User: Which surface of the target, an SMI1/KNR4 family protein from Streptomyces, does this 79-residue minibinder cover?

Target: MASSQLPPGWTLEEIRRVSGDREARPLHTARVVTGWPVQSGRLRPEIVLGFHDLCLVKAVNDEDWYMGSLNDDGSVTCWSVYGNFYDALRGL

Starting binder: PPSEEERELFSEIADEILEEYRDKLSEESLEKFKEKVDELLEVGLKPFEENPDDEEKREEIVEFFKQIVKSRLKNLISQ

Folding the sequences together gives this model.
């Protein structure tokens, strides 16, 4: 079963505080995630966090964090990359 | 060298969309958007510069950039 996870060492409260989004939440990973125009094709998400219409994604076997849009059909289209989670949260 | 004309194009697109949402943004949210605008422009400019002769792709990049700007602004309004 695909699951909703938080990054190791982070609580939901910390994520909400640092991002500034009080409704930030983990999302189900069973969804299509693509990178465009970042050169990545389809990503294999391990962690998906939702911030209203934005997402942060941690992909399998990839040290980077991706930022993207949550589309109406539940898919995510990523368009920015960050080298660590804190920078990704601050990029929101 | 990086095209100043292309940067102005993306900046004008971002400004036009910002004006559509301006009335819904707090001053704090507006400042946050402005602090991130240069990074946001790069999201569109990089693939645009990498596809100099593909007009269909360049049009797709512009439309994609518009959606990114709208997504960022909607997120700020919801905060």
């Amino acid at each position: 079963m695909a699951s909703s996870q938080l990054p190791p060492g982070w609580t939901l409260e910390e994520i909400r505080r640092v991002s500034g989004d009080r409704e930030a939440r983990p999302l189900h990973t069973a969804r299509v995630v693509t990178g465009w125009p970042v050169q990545s094709g389809r990503l294999r998400p391990e962690i998906v966090l939702g911030f209203h219409d934005l997402c942060l994604v941690k992909a399998v076997n990839d040290e980077d964090w991706y930022m993207g849009s949550l589309n109406d059909d539940g898919s995510v289209t990523c368009w920015s990359v960050y080298g660590n989670f804190y920078d990704a949260l601050r990029g929101l | 060298p990086p095209s100043e004309e292309e940067r102005e194009l993306f900046s004008e697109i971002a400004d036009e969309i910002l004006e559509e949402y301006r009335d819904k943004l707090s001053e704090e949210s507006l400042e946050k958007f402005k602090e991130k605008v240069d990074e946001l422009l790069e999201v569109g400019l990089k693939p645009f510069e990498e596809n100099p002769d593909d007009e269909e792709k360049r049009e797709e990049i512009v439309e994609f950039f518009k959606q990114i700007v709208k997504s960022r602004l909607k997120n700020l309004i919801s905060q």

Model: Its second and third helices lie across target strands bearing L54, T77, W79 and Y82. They also reach the target's loops at G20, W36 and H52, and a helix at R90 and G91. All structures and outcomes here are computed predictions, untested by experiment.

User: Is the binder swap R72K favourable or unfavourable for binding?

Model: Neither; it is predicted to be neutral. In helix 3, R72 rests against target L54 and W79 and hydrogen-bonds to the backbone of G91. Lysine keeps that bond and trades the packing for contact with target L92, including a backbone hydrogen bond, apparently an even exchange. The starting sequence remains the working design.

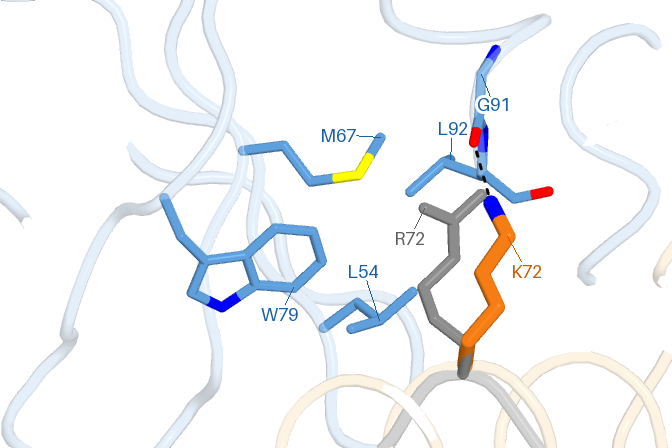
R72K beside target L54, W79, G91 and L92, with the old side chain gray, the new one orange and target residues blue. These views use one predicted model apiece and draw its polar contacts as dashes; a bond that most other predictions lack is treated as absent in the text.

User: How is binding affected by Q79R?

Model: Positively, the prediction says. At the binder's tail, glutamine touches only target G20. Arginine keeps that contact, adds D21 and hydrogen-bonds to the backbones of target S19 and L92. That anchoring seems to outweigh the packing lost between binder V43 and target W79, and between binder R72 and target L54. Q79R joins the working design.

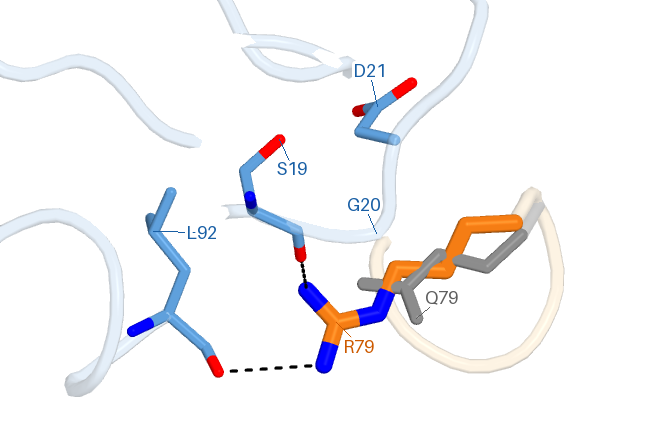
Q79R with target S19, G20, D21 and L92.

User: Does F64K push affinity up or down?

Model: Up, as modelled. In helix 3, F64 lies against target W36, P37, T77 and W79. Lysine retains only W36, which binder I68 now touches too. The contacts do not readily explain the gain, though a flexible polar chain may fit here more easily than a rigid ring. F64K is carried forward.

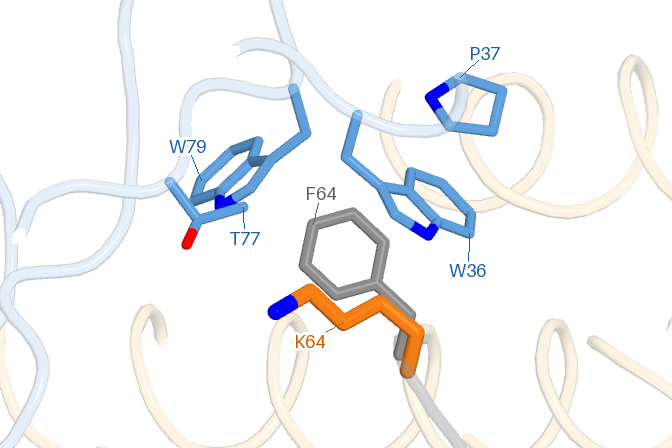
F64K with target W36, P37, T77 and W79.

User: Before I put G44M on the order sheet, does it hurt binding?

Model: Yes, predicted binding suffers. This helix 2 glycine has no steady target contact, and methionine reaches target W36. But binder P47 loses W36, and binder K36 and E39 lose hydrogen bonds to target R90 and Y82, respectively. The added bulk may shift the helix, and the working design keeps glycine.

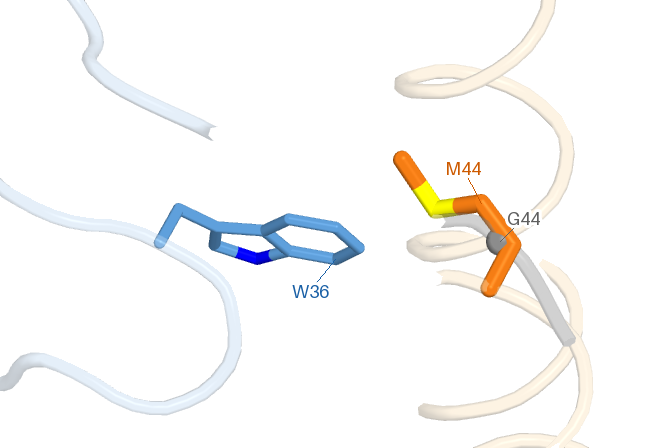
G44M with target W36.

User: Is the mutant with P1S, Y21F and R72Y a stronger or weaker binder than the working design?

Model: A stronger one, by prediction. Binder positions 1 and 21 make no lasting target contact before or after. Y72 keeps arginine's contact with target W79 and its bond to the G91 backbone, while adding packing against L54.

Helix 2 also rearranges its hydrogen bonds: binder K32 takes over the target R90 backbone from K36, K36 gains target Y82, and E39 gains target S80. Binder N75 loses its bond to the target F51 backbone. Tyrosine is a plausible contributor, but this mutant cannot separate the swaps. All three enter the working design.

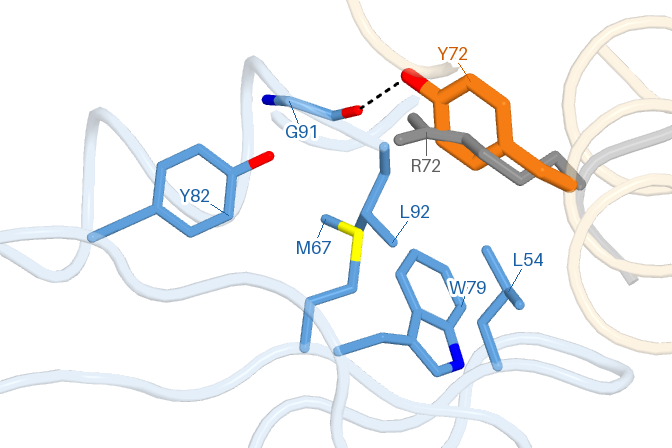
R72Y with target L54, W79, Y82 and G91.

User: Is S29D favourable or unfavourable?

Model: Neither; it looks neutral in the prediction. Neither serine nor aspartate at this helix 2 position holds any contact with the target, so the new charge probably has little to act on. S29 stays.

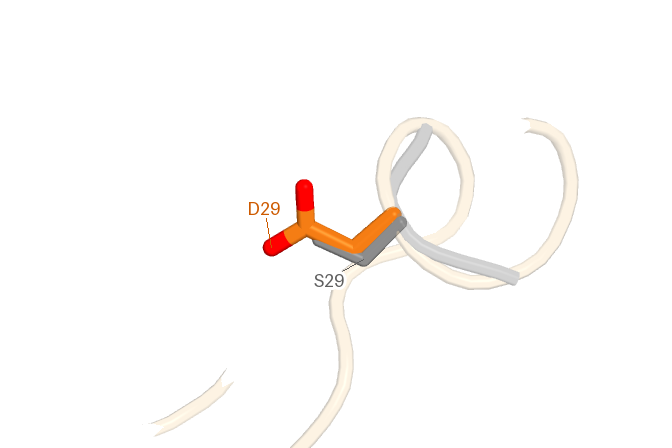
S29D, with no target residue close enough to be drawn.

User: What does K36F do to binding?

Model: It lowers predicted binding sharply. Binder K36, in helix 2, lies along target W79 and hydrogen-bonds to S80 and Y82. Phenylalanine still touches W79 but cannot make those bonds, and binder E39 loses its bond to target S80 as well. The site seems to suit a hydrocarbon stem with a polar tip. K36 is retained.

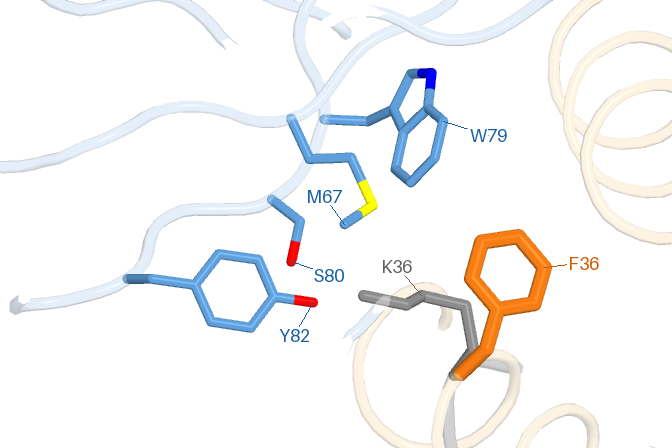
K36F with target M67, W79, S80 and Y82.

User: Does S78A move affinity up or down?

Model: Neither direction, as computed. Near the end of helix 3, serine only grazes target H52. Alanine sits against it more fully, but so small a contact apparently adds little. The working design keeps S78.

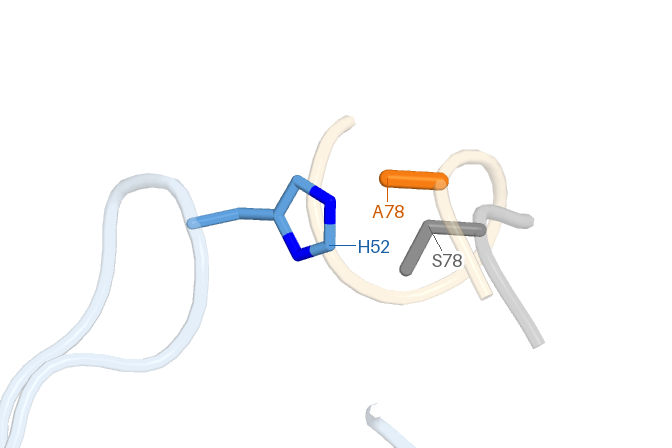
S78A with target H52.

User: Would K32M hurt binding if I ordered it?

Model: No, it is expected to be essentially neutral. K32 in helix 2 hydrogen-bonds to the backbones of target R90 and L92, whereas methionine just brushes L92. The backbone of binder S78 gains a bond to target H52. Either that compensates, or the lysine's bonds are worth little in competition with water. K32 stays.

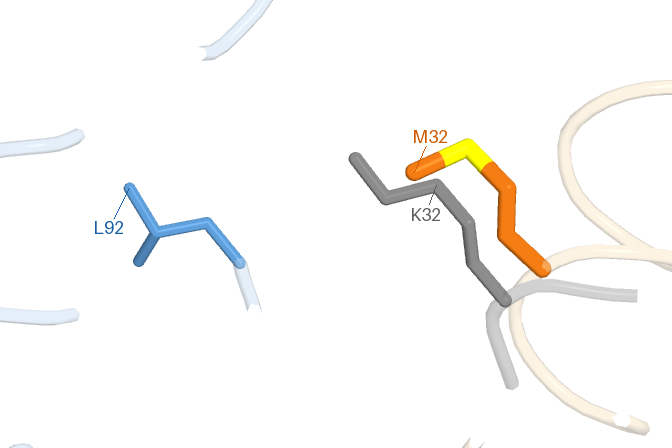
K32M near target L92, with the old binder laid onto the new pose.

User: Which describes the I68K mutant better, stronger or weaker?

Model: Far weaker, by prediction. From helix 3, I68 nestles against target W36 and W79. With lysine, the binder cannot be placed reliably, so there are no new contacts to interpret. Burying a charge between two tryptophans is the likely cost, and I68 remains.

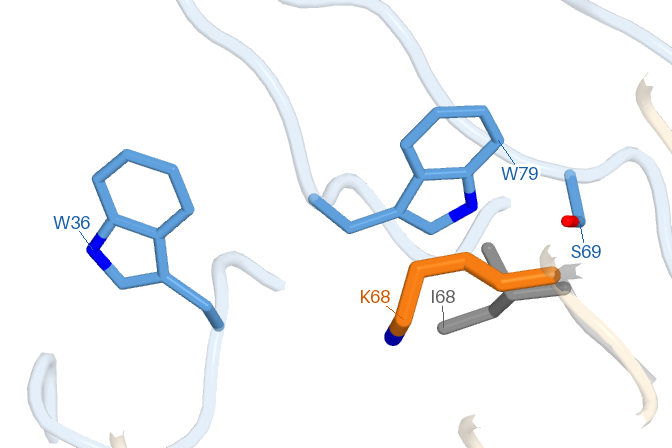
I68K with target W36, S69 and W79.

User: Are F65H, Y72R and K74R together favourable or unfavourable?

Model: Unfavourable for modelled binding. All sit in helix 3. H65 loses phenylalanine's contact with target W36. R72 keeps target W79 and the G91 bond but gives up L54, while R74 settles against target D53, which lysine only skims.

Elsewhere, binder V43 replaces L40 against target W79, and binder N75 regains target F51, but binder K32 and K36 lose their bonds to target R90 and Y82. Reduced aromatic packing may be responsible, though no single swap can be blamed. None is kept.

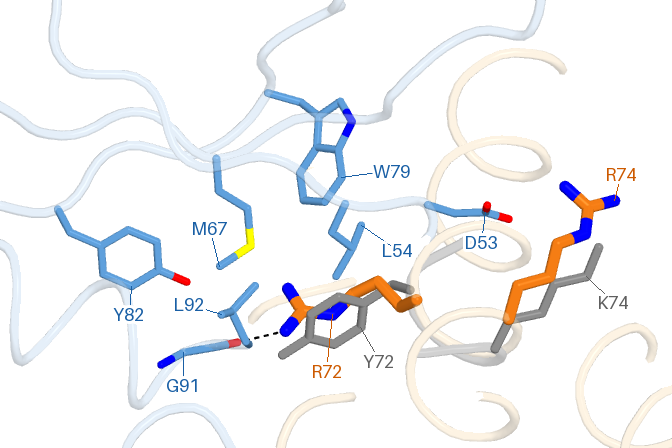
Y72R and K74R with target D53, L54, W79 and G91.

User: How does Y72N alone affect binding?

Model: Negatively, in the prediction. Asparagine still touches target L54 but loses W79 and the G91 backbone bond. Binder N75 recovers its bond to target F51, yet binder K36 loses target Y82 and binder L40 leaves target W79. Tyrosine, arginine and lysine all reach G91, which suggests asparagine is too short. Y72 stays.

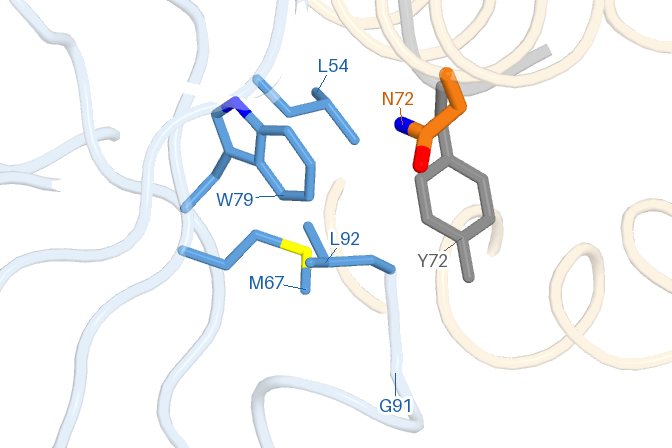
Y72N with target L54, W79 and G91.

User: Do P2K, K36F and K70R send affinity up or down?

Model: Far down, as computed. Binder positions 2 and 70, in helices 1 and 3, have no stable target contact in either form. F36 again keeps target W79 without the bonds to S80 and Y82, and binder E39 again loses S80. K36F alone gives a similarly large drop, so it probably explains this one. The working design is unchanged.

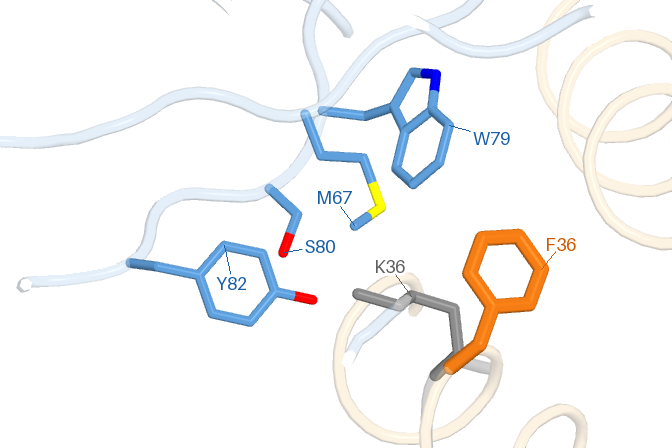
K36F beside target M67, W79, S80 and Y82.

User: Before K36V goes on an order, does it hurt binding?

Model: Yes, binding is predicted to suffer, though less than with phenylalanine. Valine also preserves contact with target W79 while forfeiting the bonds to S80 and Y82. Binder E28 gains a salt bridge to target R90, and binder Y72 reaches target M67, which may soften the loss. Lysine stays.

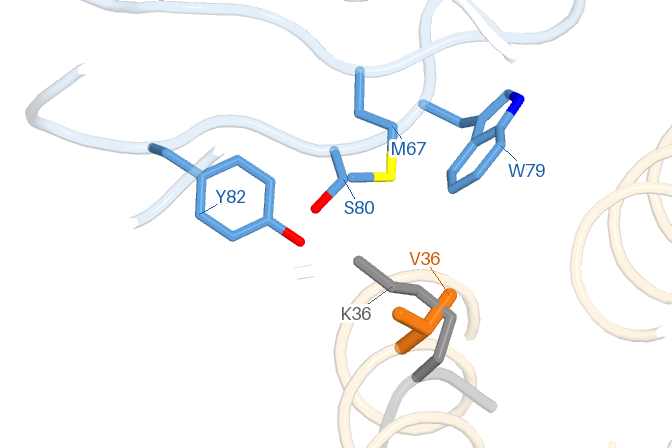
K36V with target M67, W79, S80 and Y82.

User: Is the E28D mutant stronger or weaker than the working design?

Model: Neither; its modelled binding is about equivalent. E28 in helix 2 scarcely reaches target R90, and the shorter aspartate has no steady contact, so there seems little to lose. E28 is retained.

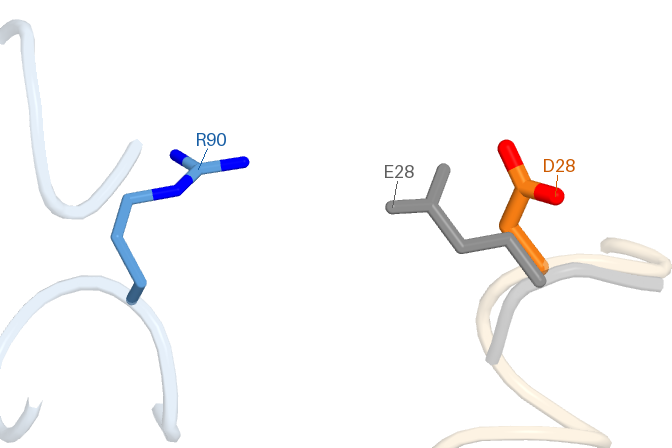
E28D with target R90.

User: Is combining K32W, I68Q and Y72W favourable or unfavourable?

Model: Strongly unfavourable, by prediction. Binder W32 lies against target G91 and L92, keeping the backbone bond to L92 but losing the one to R90. Binder W72 spreads over target L54, M67, W79, G91 and L92 without tyrosine's hydrogen bond. Binder Q68 keeps target W79 and bonds to S69, but leaves W36.

A polar residue at 68 is a reasonable suspect given I68K, although the two bulky tryptophans could also contribute. None of these swaps is adopted.

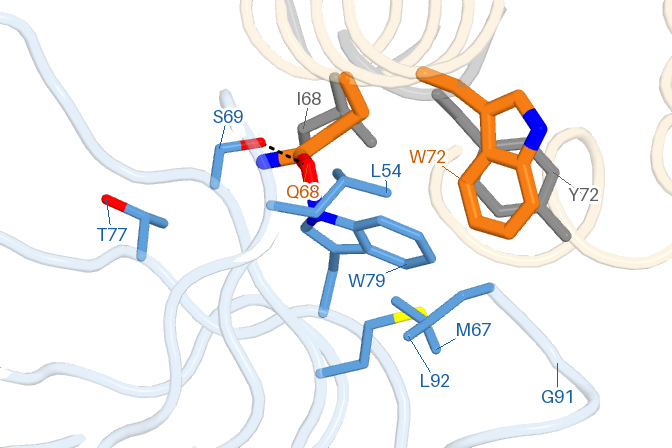
Y72W and I68Q with target L54, M67, S69, W79, G91 and L92.

User: How is binding affected by K64Q?

Model: It isn't, really, according to the prediction. In the working design, K64 touches target W36 and T77 and hydrogen-bonds to N71. Glutamine instead both leans on and hydrogen-bonds to target W36. A positive charge therefore seems unnecessary here, with either flexible polar chain serving. K64 stays.

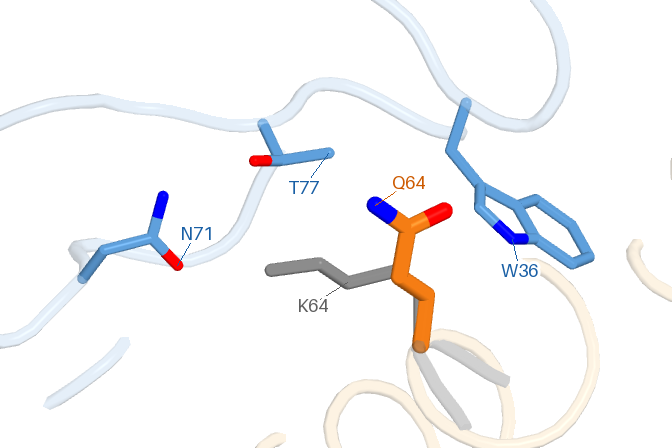
K64Q with target W36, N71 and T77.

User: Which design comes out best overall?

Model: The working design with P1S, Y21F, F64K, R72Y and Q79R. It is predicted to bind far better than the start, and its interface is modelled with confidence.

Final binder: SPSEEERELFSEIADEILEEFRDKLSEESLEKFKEKVDELLEVGLKPFEENPDDEEKREEIVEKFKQIVKSYLKNLISR

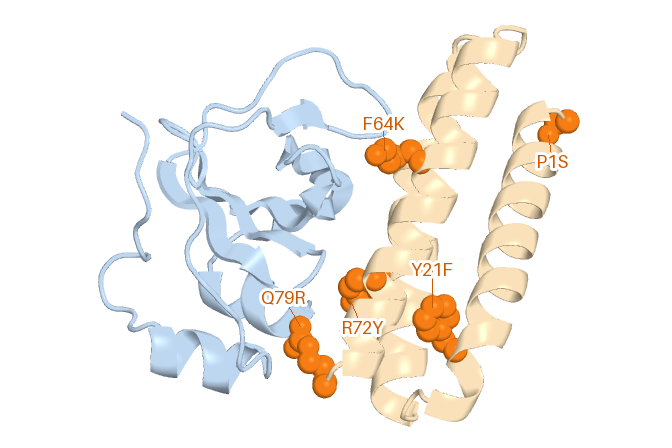
The whole final complex, with the target pale blue, the binder pale orange and side chains that differ from the start as orange spheres.

User: What does this target want from a binder?

Model: The predictions favour a hydrophobic cover over target W36 and W79, centred on binder I68 and supported by L40, V43, I61 and F65. Beside it, binder position 64 does better with lysine than phenylalanine, and glutamine serves about as well as lysine.

Around that centre, they favour long side chains that both pack and hydrogen-bond. On the binder, that means lysine at 36 for target W79, S80 and Y82, tyrosine at 72 for target L54, W79 and the G91 backbone, and arginine at 79 for the target backbone at S19. The single swaps at binder 28, 29, 32 and 78 make little difference.

They argue against lysine at binder 68, nonpolar replacements at 36, a short side chain at 72 and methionine's bulk at 44. A new contact is no guarantee of better predicted binding, especially when established ones are lost along with it.